Interviewer: The target is 5-formyltetrahydrofolate cyclo-ligase from Clostridium.

Target sequence: MNIKEEKRQLRNETMKRIAELSKDYTLEADKKIYEKVINLKEYKEAKVIFCFVSTEDEINTRNIIENALGSGKRVGVPKCIGKGIMEVHEIKGYKSLKDGKYGILEPKDECPLIKSEEIDFAIIPCVSCNMEGYRLGYGGGFYDRYLEHATFTTAVICREKITCDYIPYDEHDVKIHKVITDR

Starting binder sequence: MTKEELIEKLAERFGVESEEERANLEEAVDFLEDMADYDLDEILRTAKSREGFRRALEIASFGFGQPVKF

The two are predicted to dock like this:
Amino acid sequence: MNIKEEKRQLRNETMKRIAELSKDYTLEADKKIYEKVINLKEYKEAKVIFCFVSTEDEINTRNIIENALGSGKRVGVPKCIGKGIMEVHEIKGYKSLKDGKYGILEPKDECPLIKSEEIDFAIIPCVSCNMEGYRLGYGGGFYDRYLEHATFTTAVICREKITCDYIPYDEHDVKIHKVITDR
Amino acid sequence: MTKEELIEKLAERFGVESEEERANLEEAVDFLEDMADYDLDEILRTAKSREGFRRALEIASFGFGQPVKF
């Protein structure tokens, strides 16, 4: 089995584990992760945060985004502009988002670009990760490509019950600086 | 195989008959190629059922705020 097929199999297995999580666990885990994130020195000192917009099945990032905006930080969210290529655009709240191509969320056209060199700290999604900072991503290569030359600190967030000791990786996979779980 | 051949195979497999549902299938296939780096053979192997196809869409939608649906 090649590494791409191994990753796809692990993604499918991980989604089954996610589906088995109780609502009580996910609510408590997300609260703990939120508290850890907003108390990180790197988060507190950041003036510009790059954060993903979570789906309902992912760890809640709405509270992180709202905390960042409410504390006077600039917040950037991803916008896909090509195959595996994304930009980061500044939002002022969830009203800055629209339905994009395929019905996924993206920043509205008037949302200004945030350049990679302006970003102080980023919160990175995963399907799963290990405690070393290797993540199982979604398969599109968007974050690995975006982060390849990034100079800012990165944190991946993952519910502890969804972490995996073994994450297949190759030379194209970017290691994340910090791993934040509800542990 | 061609994308049209894949769409025909999936449409038959899933019992897709309306033009609206077929257009949704085509868009979902495009999403997997564009956003999750699937090739057509991978999609065919993954999408053995509607459930398997929906799971692939759900995974590929992580980080994009709301899922692509079929």
């Amino acid at each position: 089995m090649n590494i791409k097929e191994e990753k796809r199999q692990l993604r499918n297995e991980t989604m089954k584990r996610i589906a088995e999580l109780s609502k009580d666990y996910t609510l408590e885990a997300d609260k703990k992760i939120y508290e850890k994130v907003i108390n990180l020195k790197e988060y507190k000192e950041a003036k510009v945060i790059f954060c993903f917009v979570s789906t309902e099945d992912e760890i809640n990032t709405r509270n992180i985004i709202e905390n960042a905006l409410g504390s006077g930080k600039r917040v950037g969210v991803p916008k896909c502009i090509g195959k595996g290529i994304m930009e980061v655009h500044e939002i002022k709240g969830y009203k800055s988002l629209k339905d994009g191509k395929y019905g996924i969320l993206e920043p509205k056209d008037e949302c200004p670009l945030i350049k990679s060199e302006e970003i102080d700290f980023a919160i990175i999604p995963c399907v799963s990760c290990n405690m070393e900072g290797y993540r199982l991503g979604y398969g599109g290569g968007f974050y690995d490509r975006y982060l390849e030359h990034a100079t800012f600190t990165t944190a991946v967030i993952c519910r502890e019950k969804i972490t995996c000791d073994y994450i297949p990786y190759d030379e194209h996979d970017v290691k994340i600086h910090k791993v934040i779980t509800d542990r | 195989m061609t994308k049209e051949e894949l769409i025909e195979k999936l449409a038959e497999r899933f019992g897709v008959e309306s033009e609206e549902e077929r257009a949704n299938l085509e868009e979902a296939v495009d999403f997997l190629e564009d956003m999750a780096d699937y090739d057509l053979d991978e999609i065919l192997r993954t999408a053995k059922s509607r459930e398997g196809f929906r799971r692939a869409l759900e995974i590929a939608s992580f980080g994009f705020g709301q899922p692509v649906k079929f």

Designer: All structures here, and all verdicts on whether a change helps binding, hurts it or leaves it alone, are computed rather than measured.

Interviewer: The first round changes the binder by Glu58Lys/Gln66Arg. What happens?

Designer: Predicted affinity increases, and this becomes the current lead. In the binder's fourth helix, Glu58 sits near a like charge, the target's Asp57, whereas lysine forms a salt bridge with it. In the binder's tail loop, Arg66 turns a hydrogen bond with target Asp99 into a salt bridge and keeps the bond to the Gly103 backbone. Both put positive charge beside an acid, so either could be responsible.

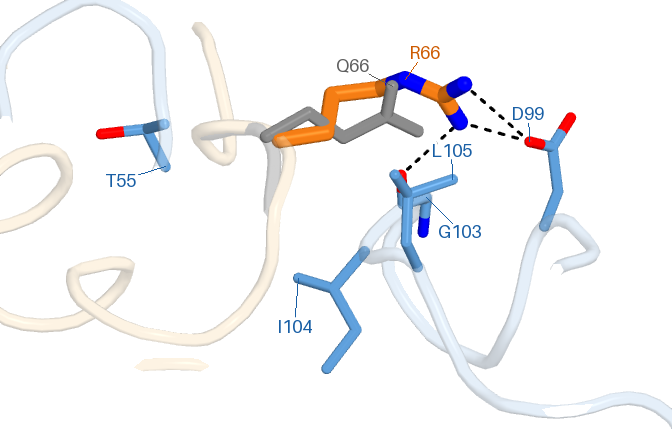
Gln66Arg near target Asp99, Gly103 and Leu105, with the old side chain gray, the new one orange and target residues blue. Each close-up shows one of several predicted models, with close polar atoms joined by dashes; some don't hold up in repeat predictions, and the text doesn't count them.

Interviewer: What about Asp37Gln/Ile59Trp?

Designer: The pair is predicted to diminish binding sharply. The binder's loop residue Asp37 has salt bridges with target Lys4 and Lys83, plus backbone hydrogen bonds to Lys4 and Arg8. Neutral glutamine merely rests against Lys83. In the fourth helix, Trp59 keeps isoleucine's contacts with target Arg11 and Met15 and adds Tyr138, but binder Asp34 lets go of target Lys101 and Tyr102. Lost charge pairing and added bulk may both cost something.

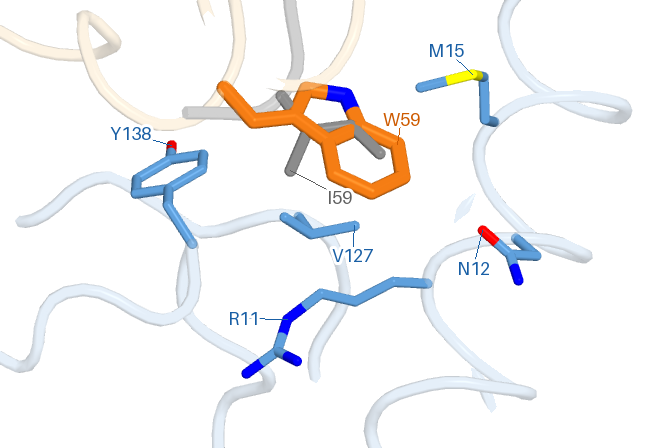
Ile59Trp with target Arg11, Met15 and Tyr138.

Interviewer: And Phe31Met/Ile59Phe?

Designer: That is predicted to be very harmful. In the current lead, Phe31 in the second helix lies against target Tyr102, and Ile59 against Arg11 and Met15. The variant cannot be placed reliably on the target, so there are no new contacts to interpret. Both rounds with an aromatic residue at 59 fare badly, though neither isolates it.

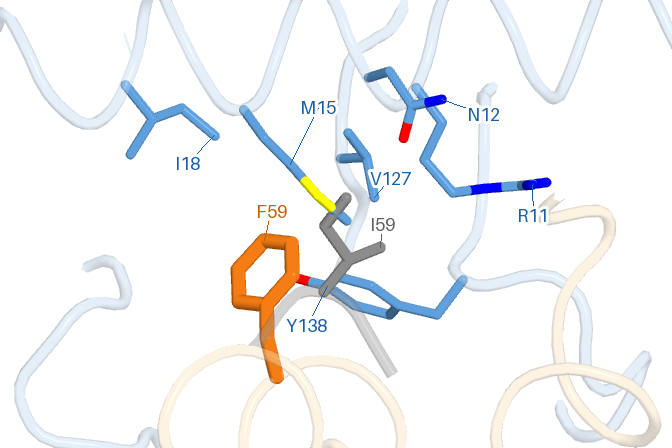
Ile59Phe with target Arg11, Met15 and Ile18.

Interviewer: How does Gly63His/Gly65Pro fare in the tail?

Designer: The modelled interface deteriorates badly. The backbone of Gly63 bonds to the target's Glu58, and that of Gly65 to the backbone of target Val53. His63 bonds to Thr55 instead and touches Tyr138, while Pro65 meets Thr55, Gly103 and Ile104 but loses the Val53 bond. Glycine allows backbone shapes that other residues resist, so the loop probably needs that freedom at one or both positions.

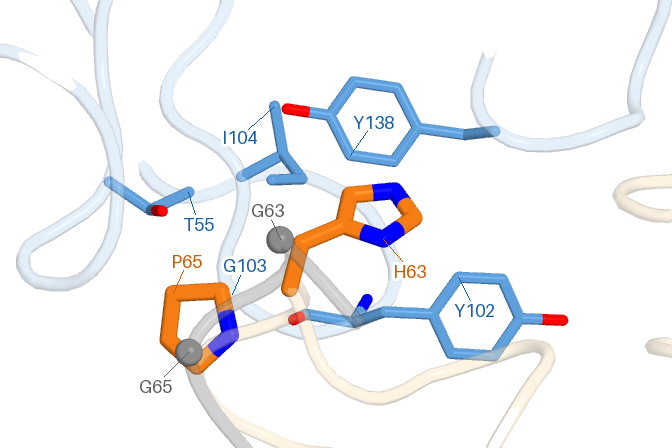
Gly63His/Gly65Pro near target Thr55, Ile104 and Tyr138, with the old binder laid onto the new pose.

Interviewer: Between those glycines, what does Phe64Ile do?

Designer: Predicted affinity decreases steeply. Phe64 nestles among target Cys80, Ile104 and Phe142 and makes a backbone hydrogen bond with Leu105. Isoleucine only grazes Ile104 and Leu105, and binder Gly65 loses its bond to target Val53. I infer that a shorter, branched side chain cannot fill this hydrophobic pocket and steady the loop.

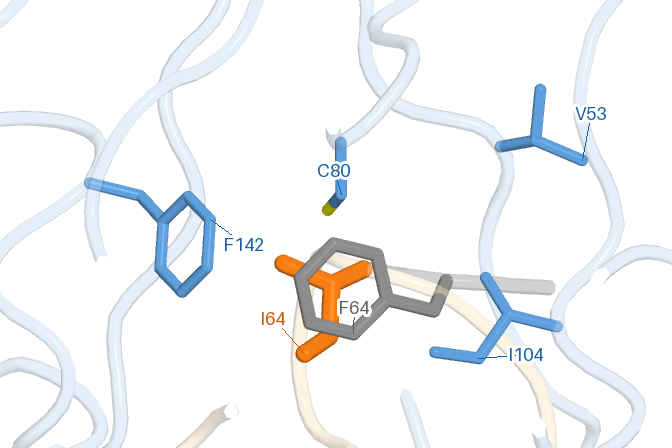
Phe64Ile with target Cys80, Ile104 and Phe142.

Interviewer: Next is Ala60Ile, in the fourth helix.

Designer: It is predicted to be strongly deleterious. Both side chains only brush target Tyr138, so local contacts don't explain it. Farther off, binder Ala36 and Asp37 lose their backbone bonds to target Arg8, and Pro67 leaves target Thr55. Perhaps the extra bulk shifts how the binder sits.

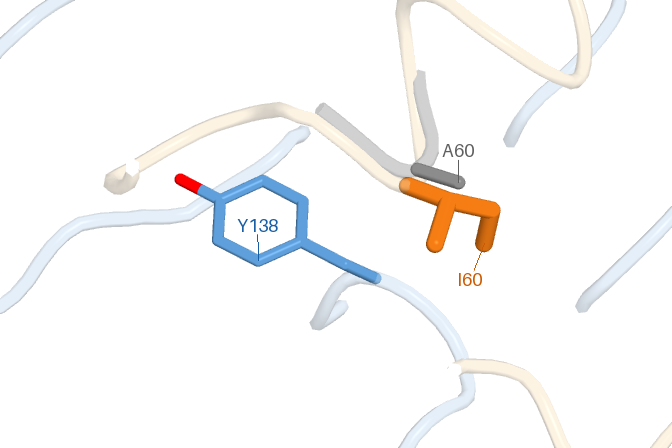
Ala60Ile beside target Tyr138.

Interviewer: What comes of Phe64Met/Gly65Ala?

Designer: Together they are predicted to diminish binding greatly. Of phenylalanine's partners on the target, methionine keeps only Ile104. Ala65 touches Ile104 and Leu105 but lacks glycine's backbone bond to Val53. The pocket again looks underfilled, although the alanine may share the blame.

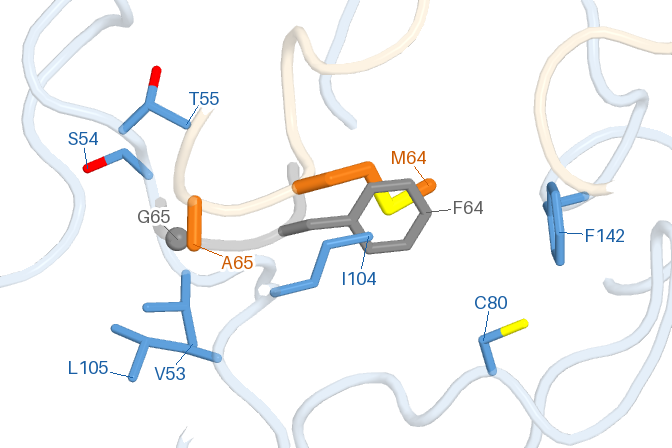
Phe64Met/Gly65Ala with target Val53, Cys80, Ile104 and Phe142.

Interviewer: And Glu27Thr/Val68Met?

Designer: The modelled interface improves, and both changes join the current lead. Position 27 in the second helix and 68 in the tail touch target Tyr102 before and after. Elsewhere, binder Phe31 gains target Ile104, Arg45 pairs with target Glu5, and Gly63 bonds to the target's Val53 backbone, while Phe64 loses Cys80 and Phe142. The fit around the tyrosine may be better, but the contacts don't single out either change.

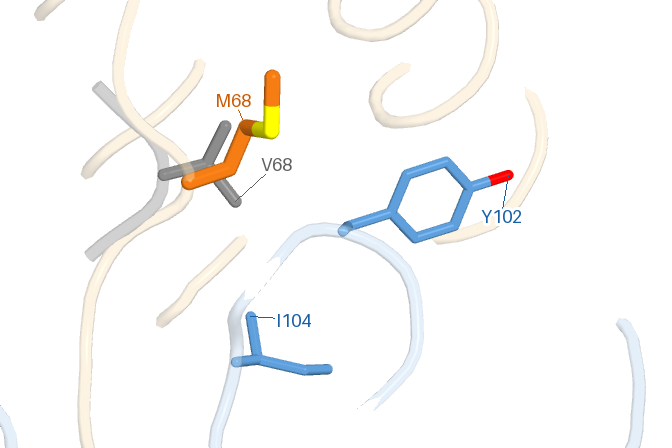
Val68Met with target Tyr102 and Ile104.

Interviewer: What is the verdict on Arg66Phe?

Designer: It is predicted to be highly harmful. Arginine has a salt bridge with target Asp99, a hydrogen bond to the Gly103 backbone and contact with Leu105. Phenylalanine gives these up and just skims Thr55, Gly103 and Ile104. This spot seems to want a side chain that can donate hydrogen bonds.

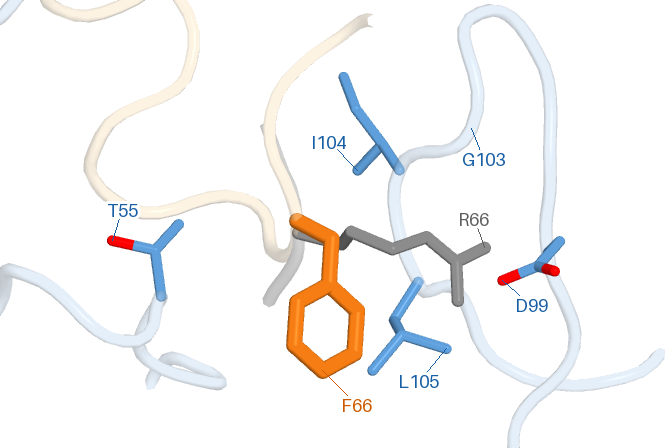
Arg66Phe with target Asp99, Gly103 and Leu105.

Interviewer: How about Phe64Trp?

Designer: This is predicted to boost binding, and it is carried into the current lead. By now Phe64 touches target Pro78 and Ile104 and makes backbone bonds with Val53 and Leu105. Tryptophan keeps all that and also reaches Lys79, Cys80, Met86 and Phe142. As the sole change, it earns the credit, probably because its double ring fills space that phenylalanine, isoleucine and methionine leave empty.

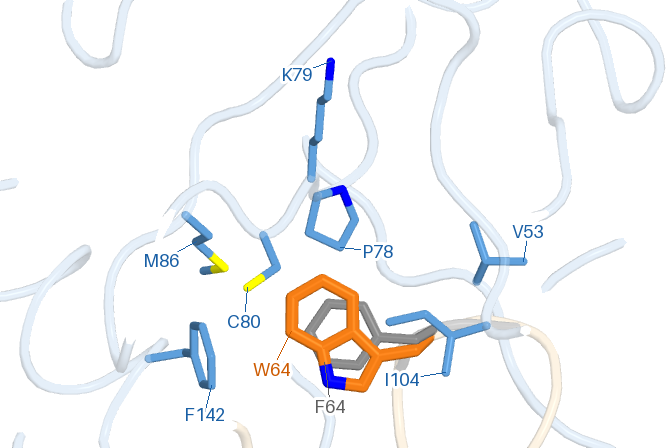
Phe64Trp with target Pro78, Lys79, Cys80, Met86, Ile104 and Phe142.

Interviewer: Then Arg66Ile/Met68Val?

Designer: Predicted affinity decreases. Ile66 lies against target Ile104 and Leu105 but cannot pair with Asp99. Val68 touches target Tyr102, as methionine does. Losing the salt bridge fits the phenylalanine result at 66, though going back to valine could also matter.

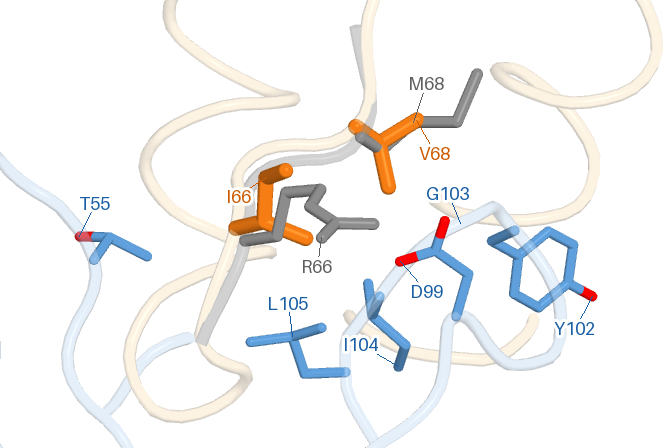
Arg66Ile/Met68Val with target Asp99, Tyr102 and Leu105.

Interviewer: What does Arg45Lys/Phe62Asn give?

Designer: The pair is predicted to be about neutral, and the current lead stays. Arg45, in the third helix, is only faintly in touch with target Glu5, and lysine has no lasting contact. In the tail, Phe62 touches target Met15, Ile18, Asp57, Glu58, Cys126, Val127 and Tyr138, while asparagine keeps just Glu58 and Tyr138. Binder Lys58 regains a salt bridge with target Asp57, which may compensate, but the contacts don't really explain such tolerance.

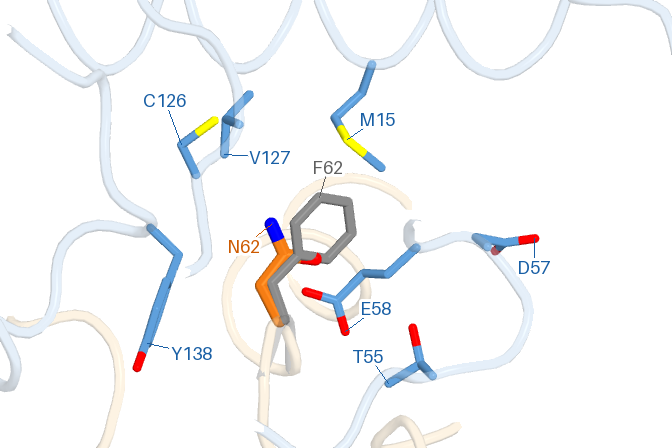
Phe62Asn with target Met15, Glu58, Val127 and Tyr138.

Interviewer: And Ala36Arg/Arg55Leu?

Designer: The modelled interface deteriorates. Ala36, at the end of the second helix, bonds through its backbone to target Arg8. Arginine reaches the Tyr138 backbone and Gly139 instead, and comes near the like charge of Arg11. Binder Asp37 also loses its links to target Arg8 and Lys83. In the fourth helix, Leu55 escapes the like charge of target Lys16 and still touches Asn12 and Met15, but drops the hydrogen bond to Asn12. Either site could account for the decline.

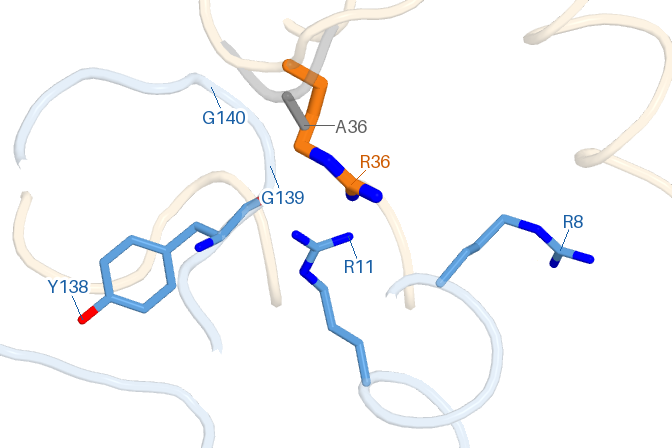
Ala36Arg with target Arg8, Arg11, Tyr138 and Gly139.

Interviewer: What about Met35Phe/Tyr38Lys?

Designer: They are predicted to be deleterious. In the second helix, Phe35 keeps methionine's contacts with target Cys80, Tyr102 and Phe142, adding Ile104 and a backbone bond with Gly140. In the following loop, Tyr38 leans on target Arg8, whereas lysine finds no stable partner. Binder Ala36 loses target Arg8 too, and Asp37 its salt bridge with Lys4. Positive charge may suit this basic patch poorly, but the two changes aren't separated.

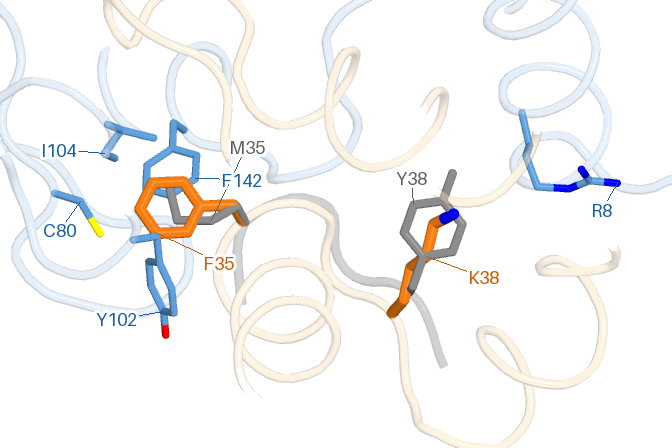
Met35Phe/Tyr38Lys with target Arg8, Cys80, Tyr102 and Phe142.

Interviewer: How does Ala36Leu/Glu42Asp turn out?

Designer: It is predicted to diminish binding. Asp42, in the third helix, preserves glutamate's salt bridges with target Lys4 and Arg8. Leu36 trades the backbone bond to Arg8 for contact with Tyr138, and binder Asp37 again loses target Arg8 and Lys83. That echoes arginine at 36, suggesting that bulk there displaces the neighbouring loop.

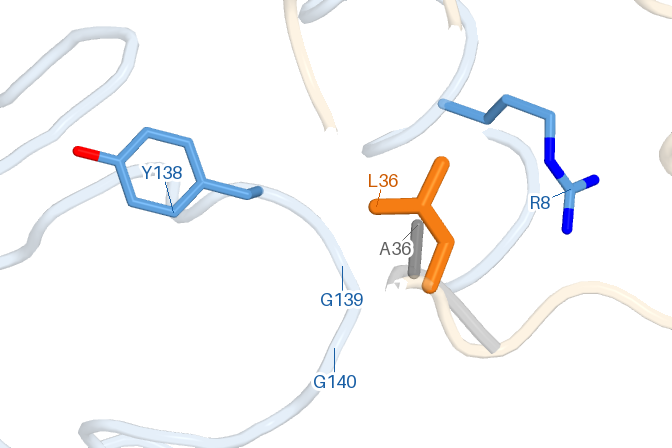
Ala36Leu with target Arg8, Tyr138 and Gly139.

Interviewer: And Phe31Trp/Arg55Gln?

Designer: Predicted affinity decreases considerably. Trp31 touches target Tyr102 and Ile104, just as phenylalanine does, but binder Asp34 and Met35 no longer rest against that tyrosine. Gln55 keeps the hydrogen bond to target Asn12 and the contact with Met15, but loses arginine's close fit against Asn12 and Lys16. The larger ring may crowd its neighbours, or the shorter side chain may cover too little of the target's helix.

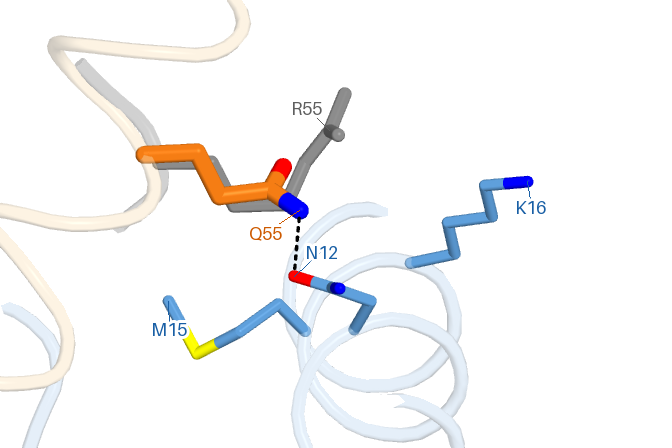
Arg55Gln with target Asn12, Met15 and Lys16.

Interviewer: What happens with Ala36Arg/Pro67Ile?

Designer: The modelled interface deteriorates severely. Arg36 loses alanine's backbone bond to target Arg8 and scarcely reaches Gly139 and Gly140. In the tail, Ile67 touches target Thr55 as proline does. Binder Asp37 loses its salt bridge with target Lys4, and Arg55 its hydrogen bond to target Asn12. Bulk at 36 is again suspect, although losing proline's rigidity may contribute.

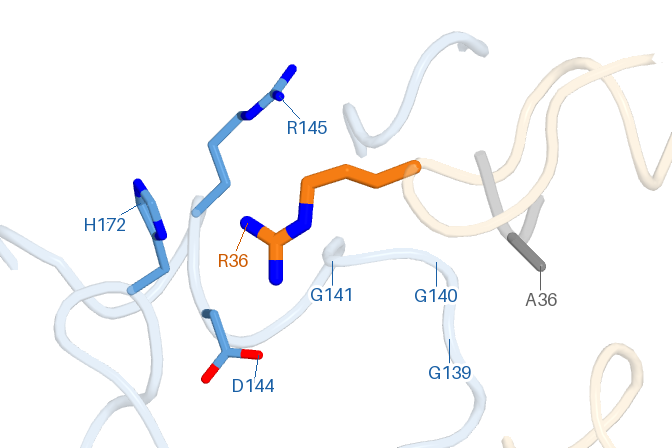
Ala36Arg near target Gly139 and Gly140, with the old binder laid onto the new pose.

Interviewer: Which design comes out best overall?

Designer: The one carrying Glu27Thr/Glu58Lys/Phe64Trp/Gln66Arg/Val68Met. It is predicted to bind far better than the starting design, with a confidently modelled interface.

Its sequence: MTKEELIEKLAERFGVESEEERANLETAVDFLEDMADYDLDEILRTAKSREGFRRALKIASFGWGRPMKF

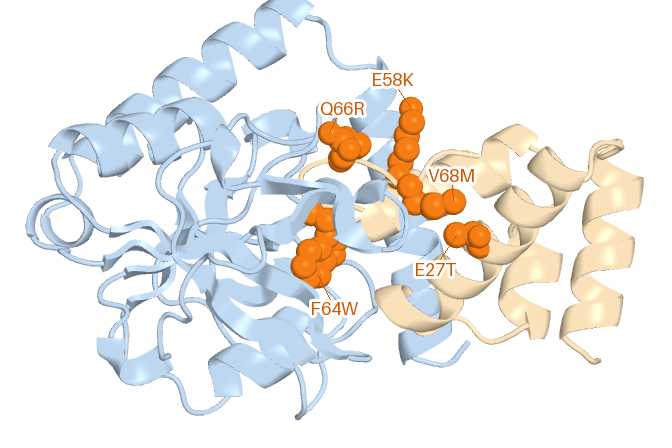
The whole final complex, with the target pale blue, the binder pale orange and side chains that differ from the start as orange spheres.

Interviewer: So what does this target want from a binder?

Designer: The predictions favor a large aromatic residue at binder position 64, with tryptophan best among those tried, filling the pocket around target Cys80, Met86, Ile104 and Phe142. They favor arginine at 66, facing target Asp99. Those two positions have the clearest support, along with keeping alanine over isoleucine at 60.

From combined changes, they more tentatively favor glycines at 63 and 65, whose backbones bond to the target, and acids at 37 and 42 against target Lys4, Arg8 and Lys83. They also lean toward a small residue at 36, tyrosine at 38, and Arg55, Lys58 and Ile59 along the target helix bearing Met15. Binder Thr27, Phe31, Asp34, Met35 and Met68 gather around target Tyr102, while Phe62 appears replaceable despite its broad contact.

What the predictions disfavor is a smaller, nonaromatic residue at 64, a hydrophobic one at 66, replacing the tail glycines, removing the acid at 37, and adding bulk at 36, 59 or 60.